Designing an antibody Fv against a bacterial thioesterase domain-containing protein

Our target is a bacterial thioesterase domain-containing protein: MSIIELLGLKTTLISAEKTIVSVSVSDKLMQPYGIVHGGVNALLAETAASLGAKATLPPEYIPVGVDIQTHHLKAVSAGHLIATAEPINIGHSIQVWSVTIHEQTANIVTSFSTVTIKCQKNNK

The starting Fv, with each chain numbered sequentially: VH: EVQLVQSGAEVKKPGESLKISCKGSGYKFTDYYIGWVRQMPGKGLEWMGIIYPRFDYIRYSPSFQGQVTISADKSITTAYLQWSSLKASDTAMYYCARNYLRRFSFDAGLWGQGTLVTVSS VL: DIVMTQTPLSSPVTLGQPASISCRSSQSVVYFTDFNLLSWLQQRPGQPPRLLIYEASNRASGVPDRFSGSGAGTDFTLKISRVEAEDVGVYYCMQSLELPVTFGGGTKVEIK

In silico complex, binder last:
Amino acid sequence: MSIIELLGLKTTLISAEKTIVSVSVSDKLMQPYGIVHGGVNALLAETAASLGAKATLPPEYIPVGVDIQTHHLKAVSAGHLIATAEPINIGHSIQVWSVTIHEQTANIVTSFSTVTIKCQKNNK
Amino acid sequence: EVQLVQSGAEVKKPGESLKISCKGSGYKFTDYYIGWVRQMPGKGLEWMGIIYPRFDYIRYSPSFQGQVTISADKSITTAYLQWSSLKASDTAMYYCARNYLRRFSFDAGLWGQGTLVTVSS
Amino acid sequence: DIVMTQTPLSSPVTLGQPASISCRSSQSVVYFTDFNLLSWLQQRPGQPPRLLIYEASNRASGVPDRFSGSGAGTDFTLKISRVEAEDVGVYYCMQSLELPVTFGGGTKVEIK
């Protein structure tokens, strides 16, 4: 079972222009203080950016994360986290994506990330 | 304004060569897949192959591998389907199509008007 | 190759009545946990095909809301809530999860 399945990540849109990944806040996402672990923001951002990058690539190419910078802006204890990835630059071998995470009910931004993706041929 | 415009109908004899075209306009040509689809008279749709110009990525259906050549000229935003030696069984309508959203999969969202190819003695 | 099977082959319908078309794939067309790469095309007489539904249930731009798609995994349905004269034609399902892209055999909708 992948971490995607384990945590219940879902998608509503996958494209080179915009990719949306979401997750329902549950006990599985919590850190000891009863708020969502900050690492979940990075996980969502990496996932959304990778799916967006994959959308620009032919089947034999894979997106590989090179770098991620994540800003944890607001604590979240309930609701739904919505990660929206949009491209900043789609190069042939290097791509940069921005990912904004908001909590759906309050419609407030809770995290922002930039993700650098290397696009490489899958030799396996 | 986004369009795929195909070359006109062709009447050919068996053994002749042919190259038909599909010109894309109103979008960034290299960002989208172009696929070729055959429809034999009175029959359904058959996927022949696909090109992704950004990567010069070309893949054929097994049924068409070695039977046709797919190519593109990025400078004039045009994809091509080519036969080196036509057969009577190549008589069909040929469509080009572009994916709807820019992404890895081909969902055939925009279609050319078709090119009728007739091959007869 | 993923085989796409459509039923019925022909669907004569009284004007204003609903039509329902089934598509079954030989294996799952799901990408990433729940993203169904299944499309529906319409081909009116003498015209090229036109995209109606992408990702199993999303209407393409300009498609009337009387067209709806549903299903997941291997079983999909296209519904026309009230058939109009302009809906006459052949409808195809199509999977785009794996190459080669494959189509269903088509369903002819006609007014009786």
């Amino acid at each position: 079972m992948s971490i995607i399945e384990l945590l219940g990540l879902k998608t509503t849109l996958i494209s080179a222009e915009k990719t949306i990944v979401s997750v329902s806040v549950s006990d599985k996402l919590m850190q000891p203080y009863g708020i969502v672990h900050g690492g979940v923001n990075a996980l969502l951002a990496e996932t959304a950016a990778s799916l967006g990058a994959k959308a620009t690539l032919p089947p034999e190419y894979i997106p590989v994360g090179v770098d991620i910078q994540t800003h944890h802006l607001k604590a979240v204890s309930a609701g739904h986290l919505i990660a929206t990835a949009e491209p900043i630059n789609i190069g042939h071998s290097i791509q940069v994506w921005s990912v904004t995470i908001h909590e759906q009910t309050a419609n407030i931004v809770t995290s922002f990330s930039t993700v650098t993706i290397k696009c490489q041929k899958n030799n396996k | 304004e986004v369009q795929l415009v195909q070359s006109g109908a062709e009447v050919k004899k068996p053994g002749e060569s042919l190259k038909i075209s599909c010109k894309g306009s109103g979008y960034k040509f290299t960002d989208y897949y172009i696929g070729w689809v055959r429809q034999m008279p009175g029959k359904g749709l058959e996927w022949m192959g696909i090109i992704y110009p950004r990567f010069d990525y070309i893949r054929y259906s097994p049924s068409f591998q070695g039977q046709v050549t797919i190519s593109a000229d990025k400078s004039i935003t045009t994809a091509y389907l080519q036969w080196s030696s036509l057969k009577a069984s190549d008589t069909a309508m040929y469509y080009c199509a572009r994916n709807y959203l820019r992404r890895f999969s081909f969902d055939a969202g925009l279609w050319g008007q078709g090119t009728l190819v007739t091959v007869s003695s | 190759d993923i085989v796409m099977t459509q039923t019925p082959l022909s669907s004569p319908v009284t004007l204003g009545q609903p039509a329902s078309i089934s598509c079954r794939s030989s294996q799952s067309v799901v990408y990433f946990t729940d993203f169904n790469l299944l499309s529906w095309l319409q081909q009116r007489p003498g015209q090229p095909p036109r995209l109606l539904i992408y990702e199993a249930s999303n209407r393409a731009s300009g498609v009337p809301d009387r067209f709806s798609g549903s299903g997941a995994g291997t079983d999909f349905t296209l519904k026309i809530s009230r058939v109009e004269a302009e809906d006459v034609g052949v409808y195809y399902c199509m999977q785009s999860l794996e190459l080669p892209v494959t189509f269903g055999g088509g369903t002819k909708v006609e007014i009786k």

Every structure and binding outcome here is predicted by computation, and none is measured.

1. We begin with heavy-chain R to F at position 102, in CDR-H3, and light-chain F to G at position 35, in CDR-L1. The arginine rests against target A16 and T56 and shares a backbone hydrogen bond with A16, while the phenylalanine covers target L13 and I14. Checked in silico, the pair looks like a major downgrade, so we keep the starting design. The variant has no reliable placement on the target. Stripping a ring from a hydrophobic patch could be costly, but so could replacing the arginine.

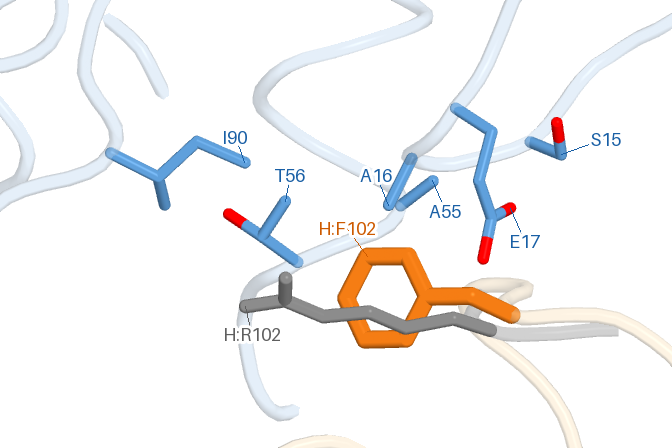
Heavy-chain R to F at position 102, laid onto the earlier pose, with the old side chain gray, the new one orange, and target residues including A16 and T56 blue. Here and below, any dashes link polar atoms that lie close in one sampled model; the text follows the consensus of the predictions, so the two can differ.

2. Next come heavy-chain F to Y at position 104, in CDR-H3, and light-chain A to V at position 56, in CDR-L2. The phenylalanine touches target A55 and bonds to it backbone to backbone; the alanine has no lasting contact. Were the binder to take on both, the predicted result would be improved binding, making this the best design so far. The tyrosine keeps the backbone bond, and the valine stays off the target. Light-chain F35 gains contact with target T11 as light-chain D34 loses its bond there. These shifts do not clearly explain the gain.

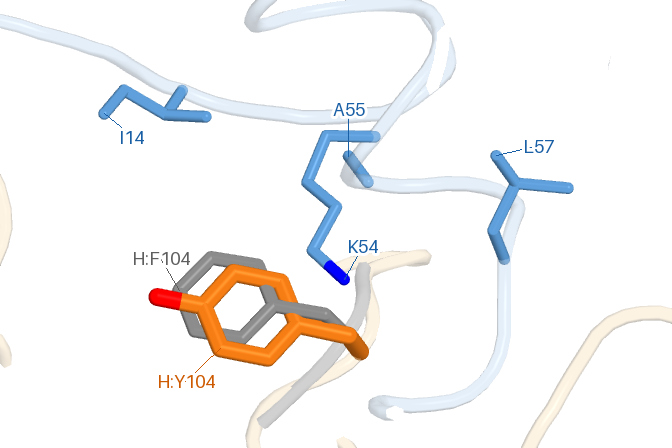
Heavy-chain F to Y at position 104, with target I14, K54, A55 and L57.

3. This variant combines heavy-chain F to R at position 55, in CDR-H2, heavy-chain Y to F at position 104, and light-chain T to V at position 33, in CDR-L1. The original phenylalanine lies on target L57, P58 and Y61, while the tyrosine and threonine bond to the target backbone at A55 and L9, respectively. The computed effect on binding is detrimental, and we set all three aside. The arginine bonds to target H92 but keeps only P58 of the old patch, and valine has no hydroxyl to offer target L9. Both losses plausibly contribute.

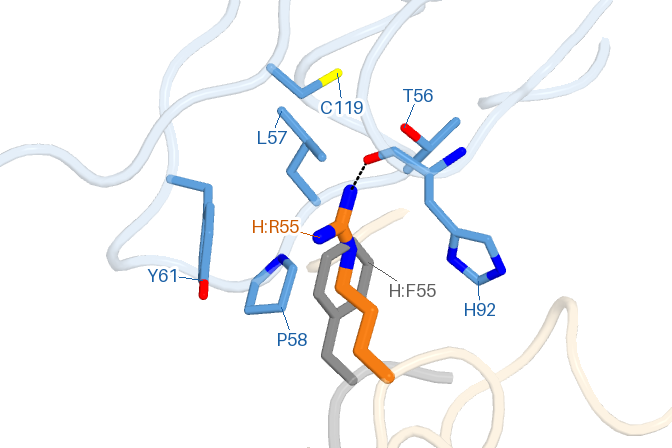
Heavy-chain F to R at position 55, with target L57, P58, Y61 and H92.

4. Now consider heavy-chain R to V at position 54, in CDR-H2. The arginine hydrogen-bonds to the backbone of target I90, and its own backbone bonds to target H92. Checked in silico, this looks like a severe downgrade and is dropped. No dependable complex emerges. Valine cannot replace the side-chain bond, and its branching close to the backbone may also strain this loop.

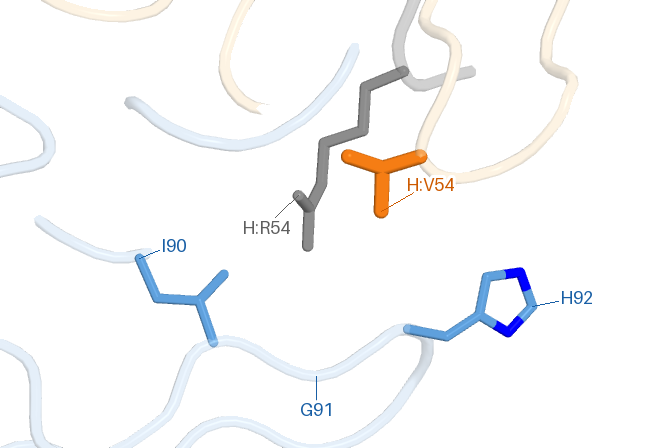
Heavy-chain R to V at position 54, with target I90, G91 and H92.

5. Here we have heavy-chain S to G at position 105, in CDR-H3, and light-chain D to N at position 34, in CDR-L1. The serine has no regular partner, and the aspartate leans on target K10. Were the binder to adopt both, we would expect improved binding, and this becomes the best design so far. The asparagine stays against target K10 and adds a hydrogen bond to the backbone of T11. Its amide can donate a bond as aspartate cannot, which may suit this strand, though the glycine could also contribute.

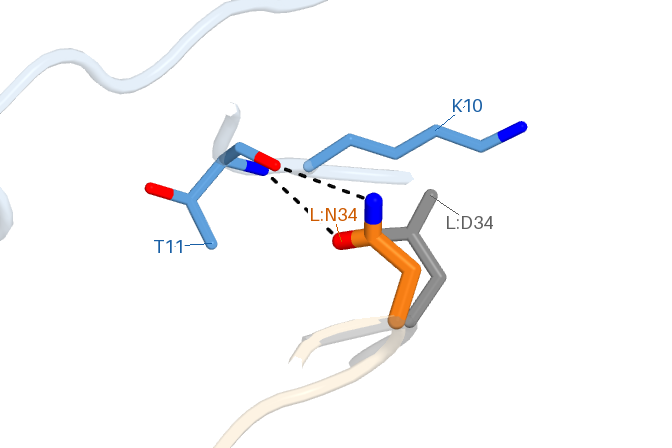
Light-chain D to N at position 34, with target K10 and T11.

6. Two heavy-chain arginines change together: R to N at position 54 and R to L at position 102. The first engages target I90 and H92, the second target A16 and T56. The predicted effect on binding is strongly detrimental, so neither is kept. The asparagine retains only the backbone bond to target H92, the leucine has no stable contact, and heavy-chain Y104 leaves target K54 and P59. This suggests that CDR-H3 has shifted.

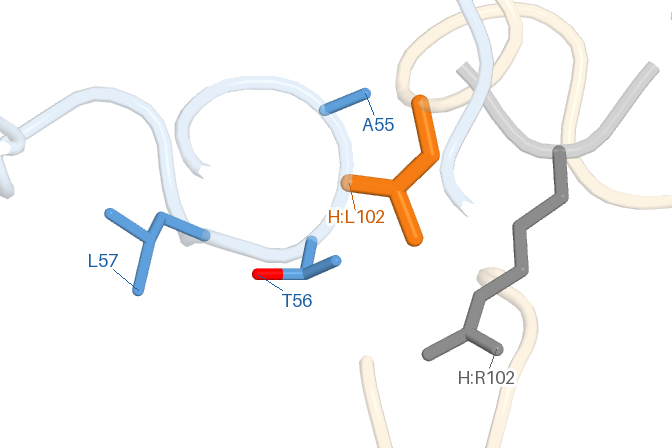
Heavy-chain R to L at position 102, with the old binder laid onto the new pose beside target A55, T56 and L57.

7. We turn to heavy-chain Y to L at position 52, in CDR-H2, and light-chain Y to Q at position 31, in CDR-L1. The heavy-chain tyrosine lies along target T56, L57 and P58, bonding to the T56 backbone; the light-chain one touches target I14. Checked in silico, the variant looks like a large downgrade and is discarded. Leucine only grazes target P58, and glutamine finds no steady partner. Probably neither can replace the broad surface of a ring, and leucine also lacks the hydroxyl.

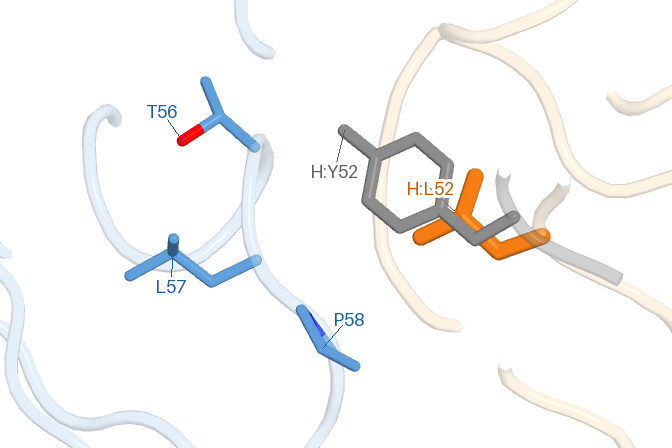
Heavy-chain Y to L at position 52, with target T56, L57 and P58.

8. The next mutation is light-chain S to G at position 96, a CDR-L3 site with no lasting target contact. Were the binder to take it on, predicted binding would be essentially unchanged, so the serine stays. Glycine makes no contact either, which fits a position that contributes little directly.

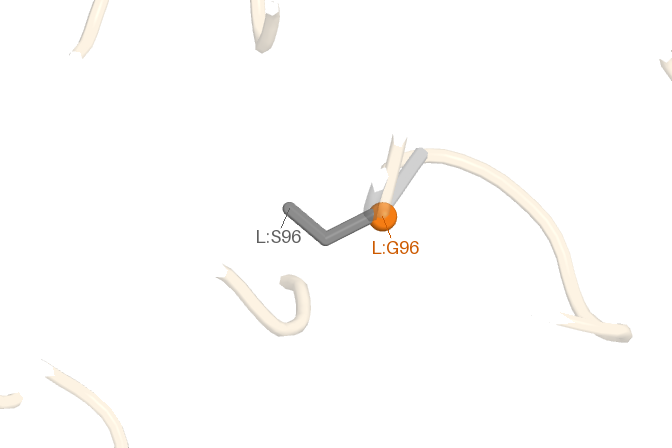
Light-chain S to G at position 96, with no target residue near enough to draw.

9. Within CDR-H3, we try heavy-chain L to W at position 101 and R to Y at position 102. The leucine just brushes target L13, while the arginine holds target A16 and T56. The modelled effect on binding is sharply detrimental, and both are left behind. Tryptophan reaches target A55, but tyrosine makes no steady contact and the backbone bond to target A16 disappears. Two bulky neighbors may keep the loop from seating as before.

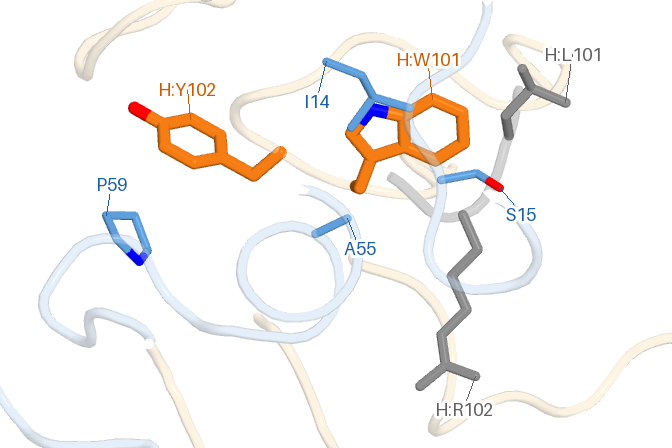
Heavy-chain L to W at position 101 and R to Y at position 102, with the old binder laid onto the new pose near target I14, S15, A55 and P59.

10. This variant carries heavy-chain Y to K at position 33, in CDR-H1, and heavy-chain Y to R at position 52. The first tyrosine skims target L57, P58 and P59; the second bonds to target T56 and covers T56 through P58. Checked in silico, it looks like a steep downgrade, and the tyrosines remain. There is no trustworthy pose to inspect, but flexible, positively charged side chains seem a poor match for this largely nonpolar stretch.

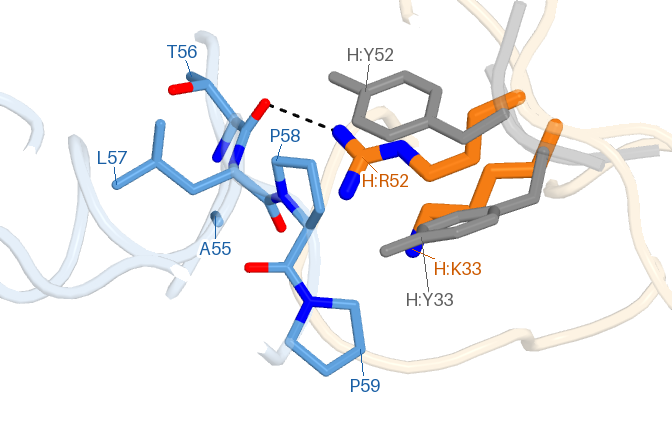
Heavy-chain Y to K at position 33 and Y to R at position 52, with target A55 through P59.

11. Three mutations arrive together: heavy-chain R to Y at position 54, heavy-chain Y to A at position 104, and light-chain F to W at position 35. On the target, the old residues respectively touch I90 and H92; K54 and P59; and T11, L13 and I14. Were the binder to accept these, the expected result would be a large loss of binding, so none goes forward. Tryptophan adds target T12 and alanine bonds to the backbone of target I14, but the bond to target I90 goes, and heavy-chain F55 leaves target Y61. The new contacts may reflect a less favorable overall fit.

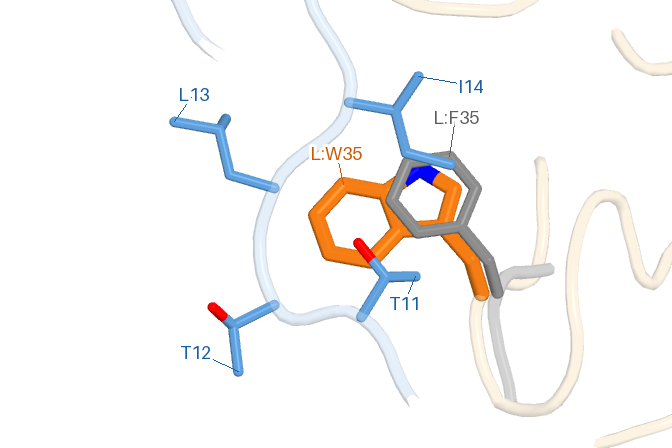
Light-chain F to W at position 35, with target T11 through I14.

12. Now we pair heavy-chain R to K at position 59, in CDR-H2, with heavy-chain Y to F at position 104. The arginine forms a salt bridge with target E60, and the tyrosine meets target K54 and P59. The predicted effect on binding is about neutral, so the best design so far stands. Lysine loses the bridge, heavy-chain Y57 loses its bond to target E60, and phenylalanine keeps target P59. Perhaps these polar links add little because water competes for them.

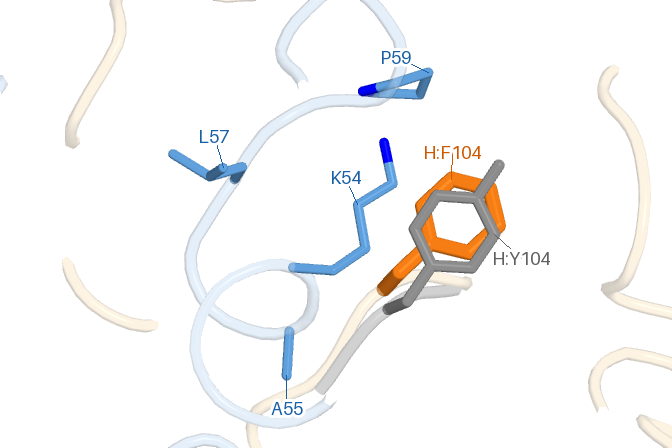
Heavy-chain Y to F at position 104, with target K54, A55, L57 and P59.

13. Next is heavy-chain L to G at position 101, where the leucine scarcely reaches target L13. Checked in silico, this looks like an upgrade and becomes the best design so far. Glycine has no steady target contact, so contacts do not explain the gain. Less bulk or greater backbone freedom may help CDR-H3 settle, which would fit the poor showing of the variant with tryptophan here.

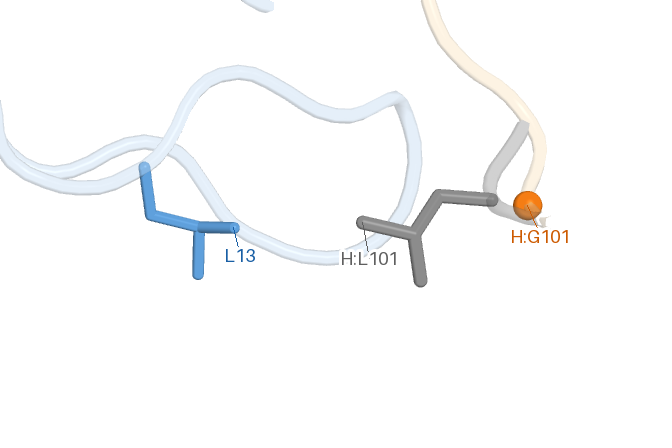
Heavy-chain L to G at position 101, with target L13.

14. We then combine heavy-chain Y to H at position 52, heavy-chain R to Q at position 102, and light-chain N to G at position 34. The old residues hydrogen-bond to the target backbone at T56, A16 and T11, respectively. Were the binder to take on all three, predicted binding would fall sharply, and we keep none. No convincing bound arrangement appears. Disturbing anchors in three loops at once is a likely cause, though we cannot apportion it.

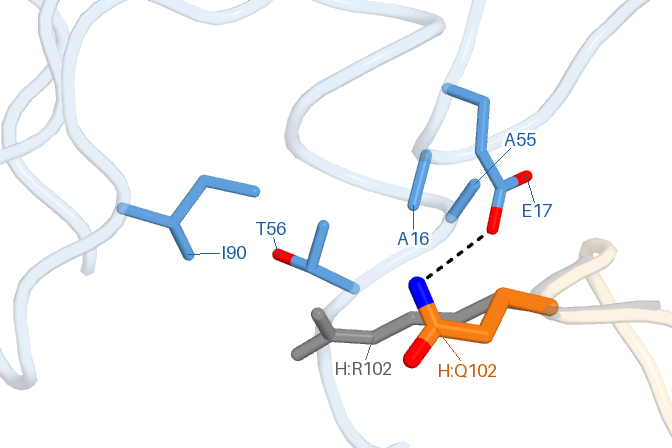
Heavy-chain R to Q at position 102, with target A16, E17, A55, T56 and I90.

15. This variant has heavy-chain R to G at position 54, light-chain V to L at position 29, in CDR-L1, and light-chain S to G at position 96. Only the arginine has a steady contact, its bond to target I90. The computed effect on binding is favorable, and all three enter the best design so far. Heavy-chain G54 bonds through its backbone to target H92, while both light-chain sites stay off the target. The bond to target I90 is therefore dispensable here, and glycine may permit a loop shape that valine resists. The credit remains shared, although the mutation at light-chain 96 is neutral alone in variant 8.

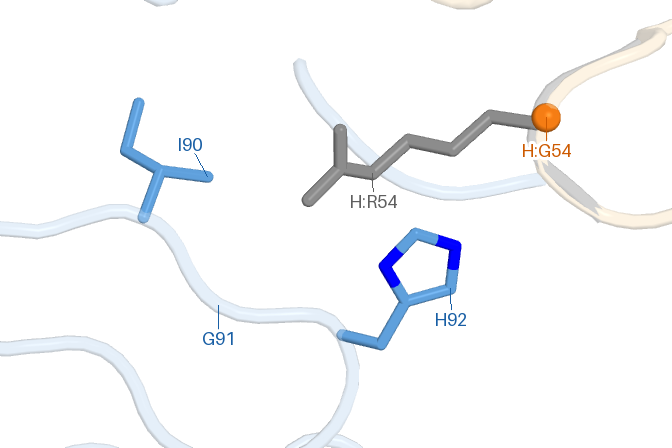
Heavy-chain R to G at position 54, with target I90, G91 and H92.

16. Here heavy-chain Y to F at position 104 comes alone, with the tyrosine resting on target K54. Checked in silico, it looks like a wash, so tyrosine stays. Phenylalanine touches target I14, K54 and A55 and makes a backbone bond to I14, while heavy-chain R59 comes near the like charge of target K121. These changes may offset each other. The hydroxyl seems unimportant here, which cautions against crediting it for variant 2.

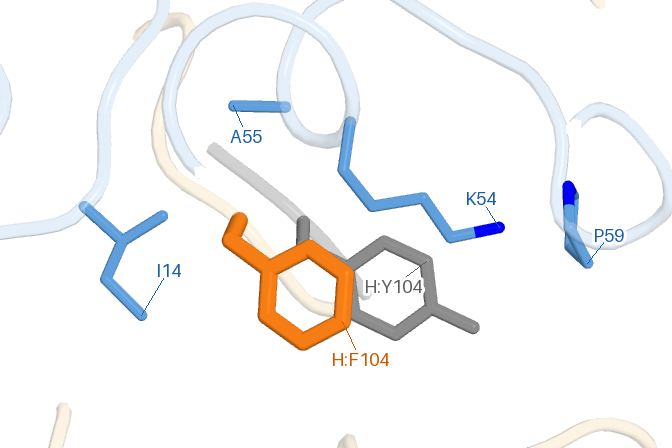
Heavy-chain Y to F at position 104, with target I14, K54, A55 and P59.

17. Consider heavy-chain Y to N at position 57, in CDR-H2, with light-chain N to Y at position 34. The old tyrosine spans target P58, P59 and E60 and bonds to E60; the old asparagine touches target K10 and bonds to T11. The predicted effect on binding is severely detrimental, and the pair is dropped. The complex cannot be placed with confidence. Losing a ring against the prolines, crowding the target strand, or both could be responsible.

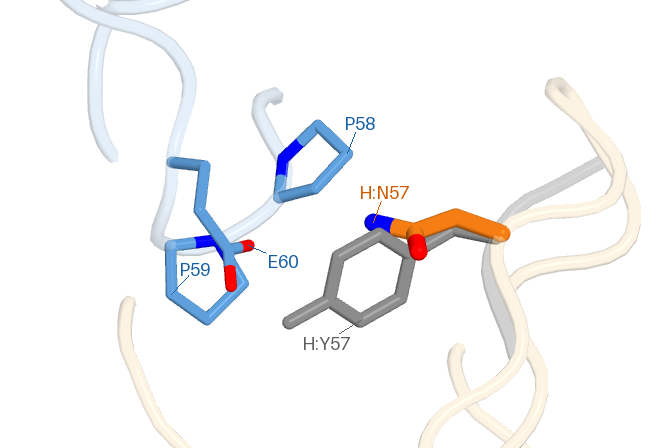
Heavy-chain Y to N at position 57, laid onto the earlier pose beside target P58, P59 and E60.

The overall best is variant 15, which has a confidently modelled interface and is predicted to bind far better than the start. It carries heavy-chain G54, G101, Y104 and G105, and light-chain L29, N34, V56 and G96.

Its sequence is: VH: EVQLVQSGAEVKKPGESLKISCKGSGYKFTDYYIGWVRQMPGKGLEWMGIIYPGFDYIRYSPSFQGQVTISADKSITTAYLQWSSLKASDTAMYYCARNYGRRYGFDAGLWGQGTLVTVSS VL: DIVMTQTPLSSPVTLGQPASISCRSSQSLVYFTNFNLLSWLQQRPGQPPRLLIYEVSNRASGVPDRFSGSGAGTDFTLKISRVEAEDVGVYYCMQGLELPVTFGGGTKVEIK

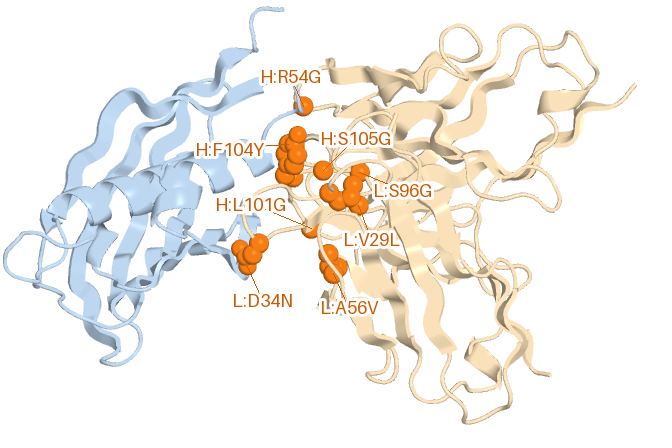
The whole final complex, with the target pale blue, the binder pale orange, and side chains that differ from the start as orange spheres.

So what does this target want? The predictions favor aromatic rings at heavy-chain 52, 55 and 57, covering the target from T56 to Y61 with its two prolines. They also favor keeping heavy-chain R102 against target A16 and T56: every variant replacing it fares far worse, although none changes it alone. Either tyrosine or phenylalanine serves at heavy-chain 104, and the salt bridge from heavy-chain R59 appears optional.

On the light chain, the favored design sets Y31, F32 and F35 against target I4, T11, I14, T47 and L51, with small polar side chains at light-chain 33 and 34 bonding to the target backbone. Glycine is favored at heavy-chain 101 and accompanies predicted gains at heavy-chain 54 and 105. The predictions argue against valine at heavy-chain 54 and, on the evidence of combined mutations, against crowding CDR-H3 with large rings or trading the contacting aromatics for small or charged residues.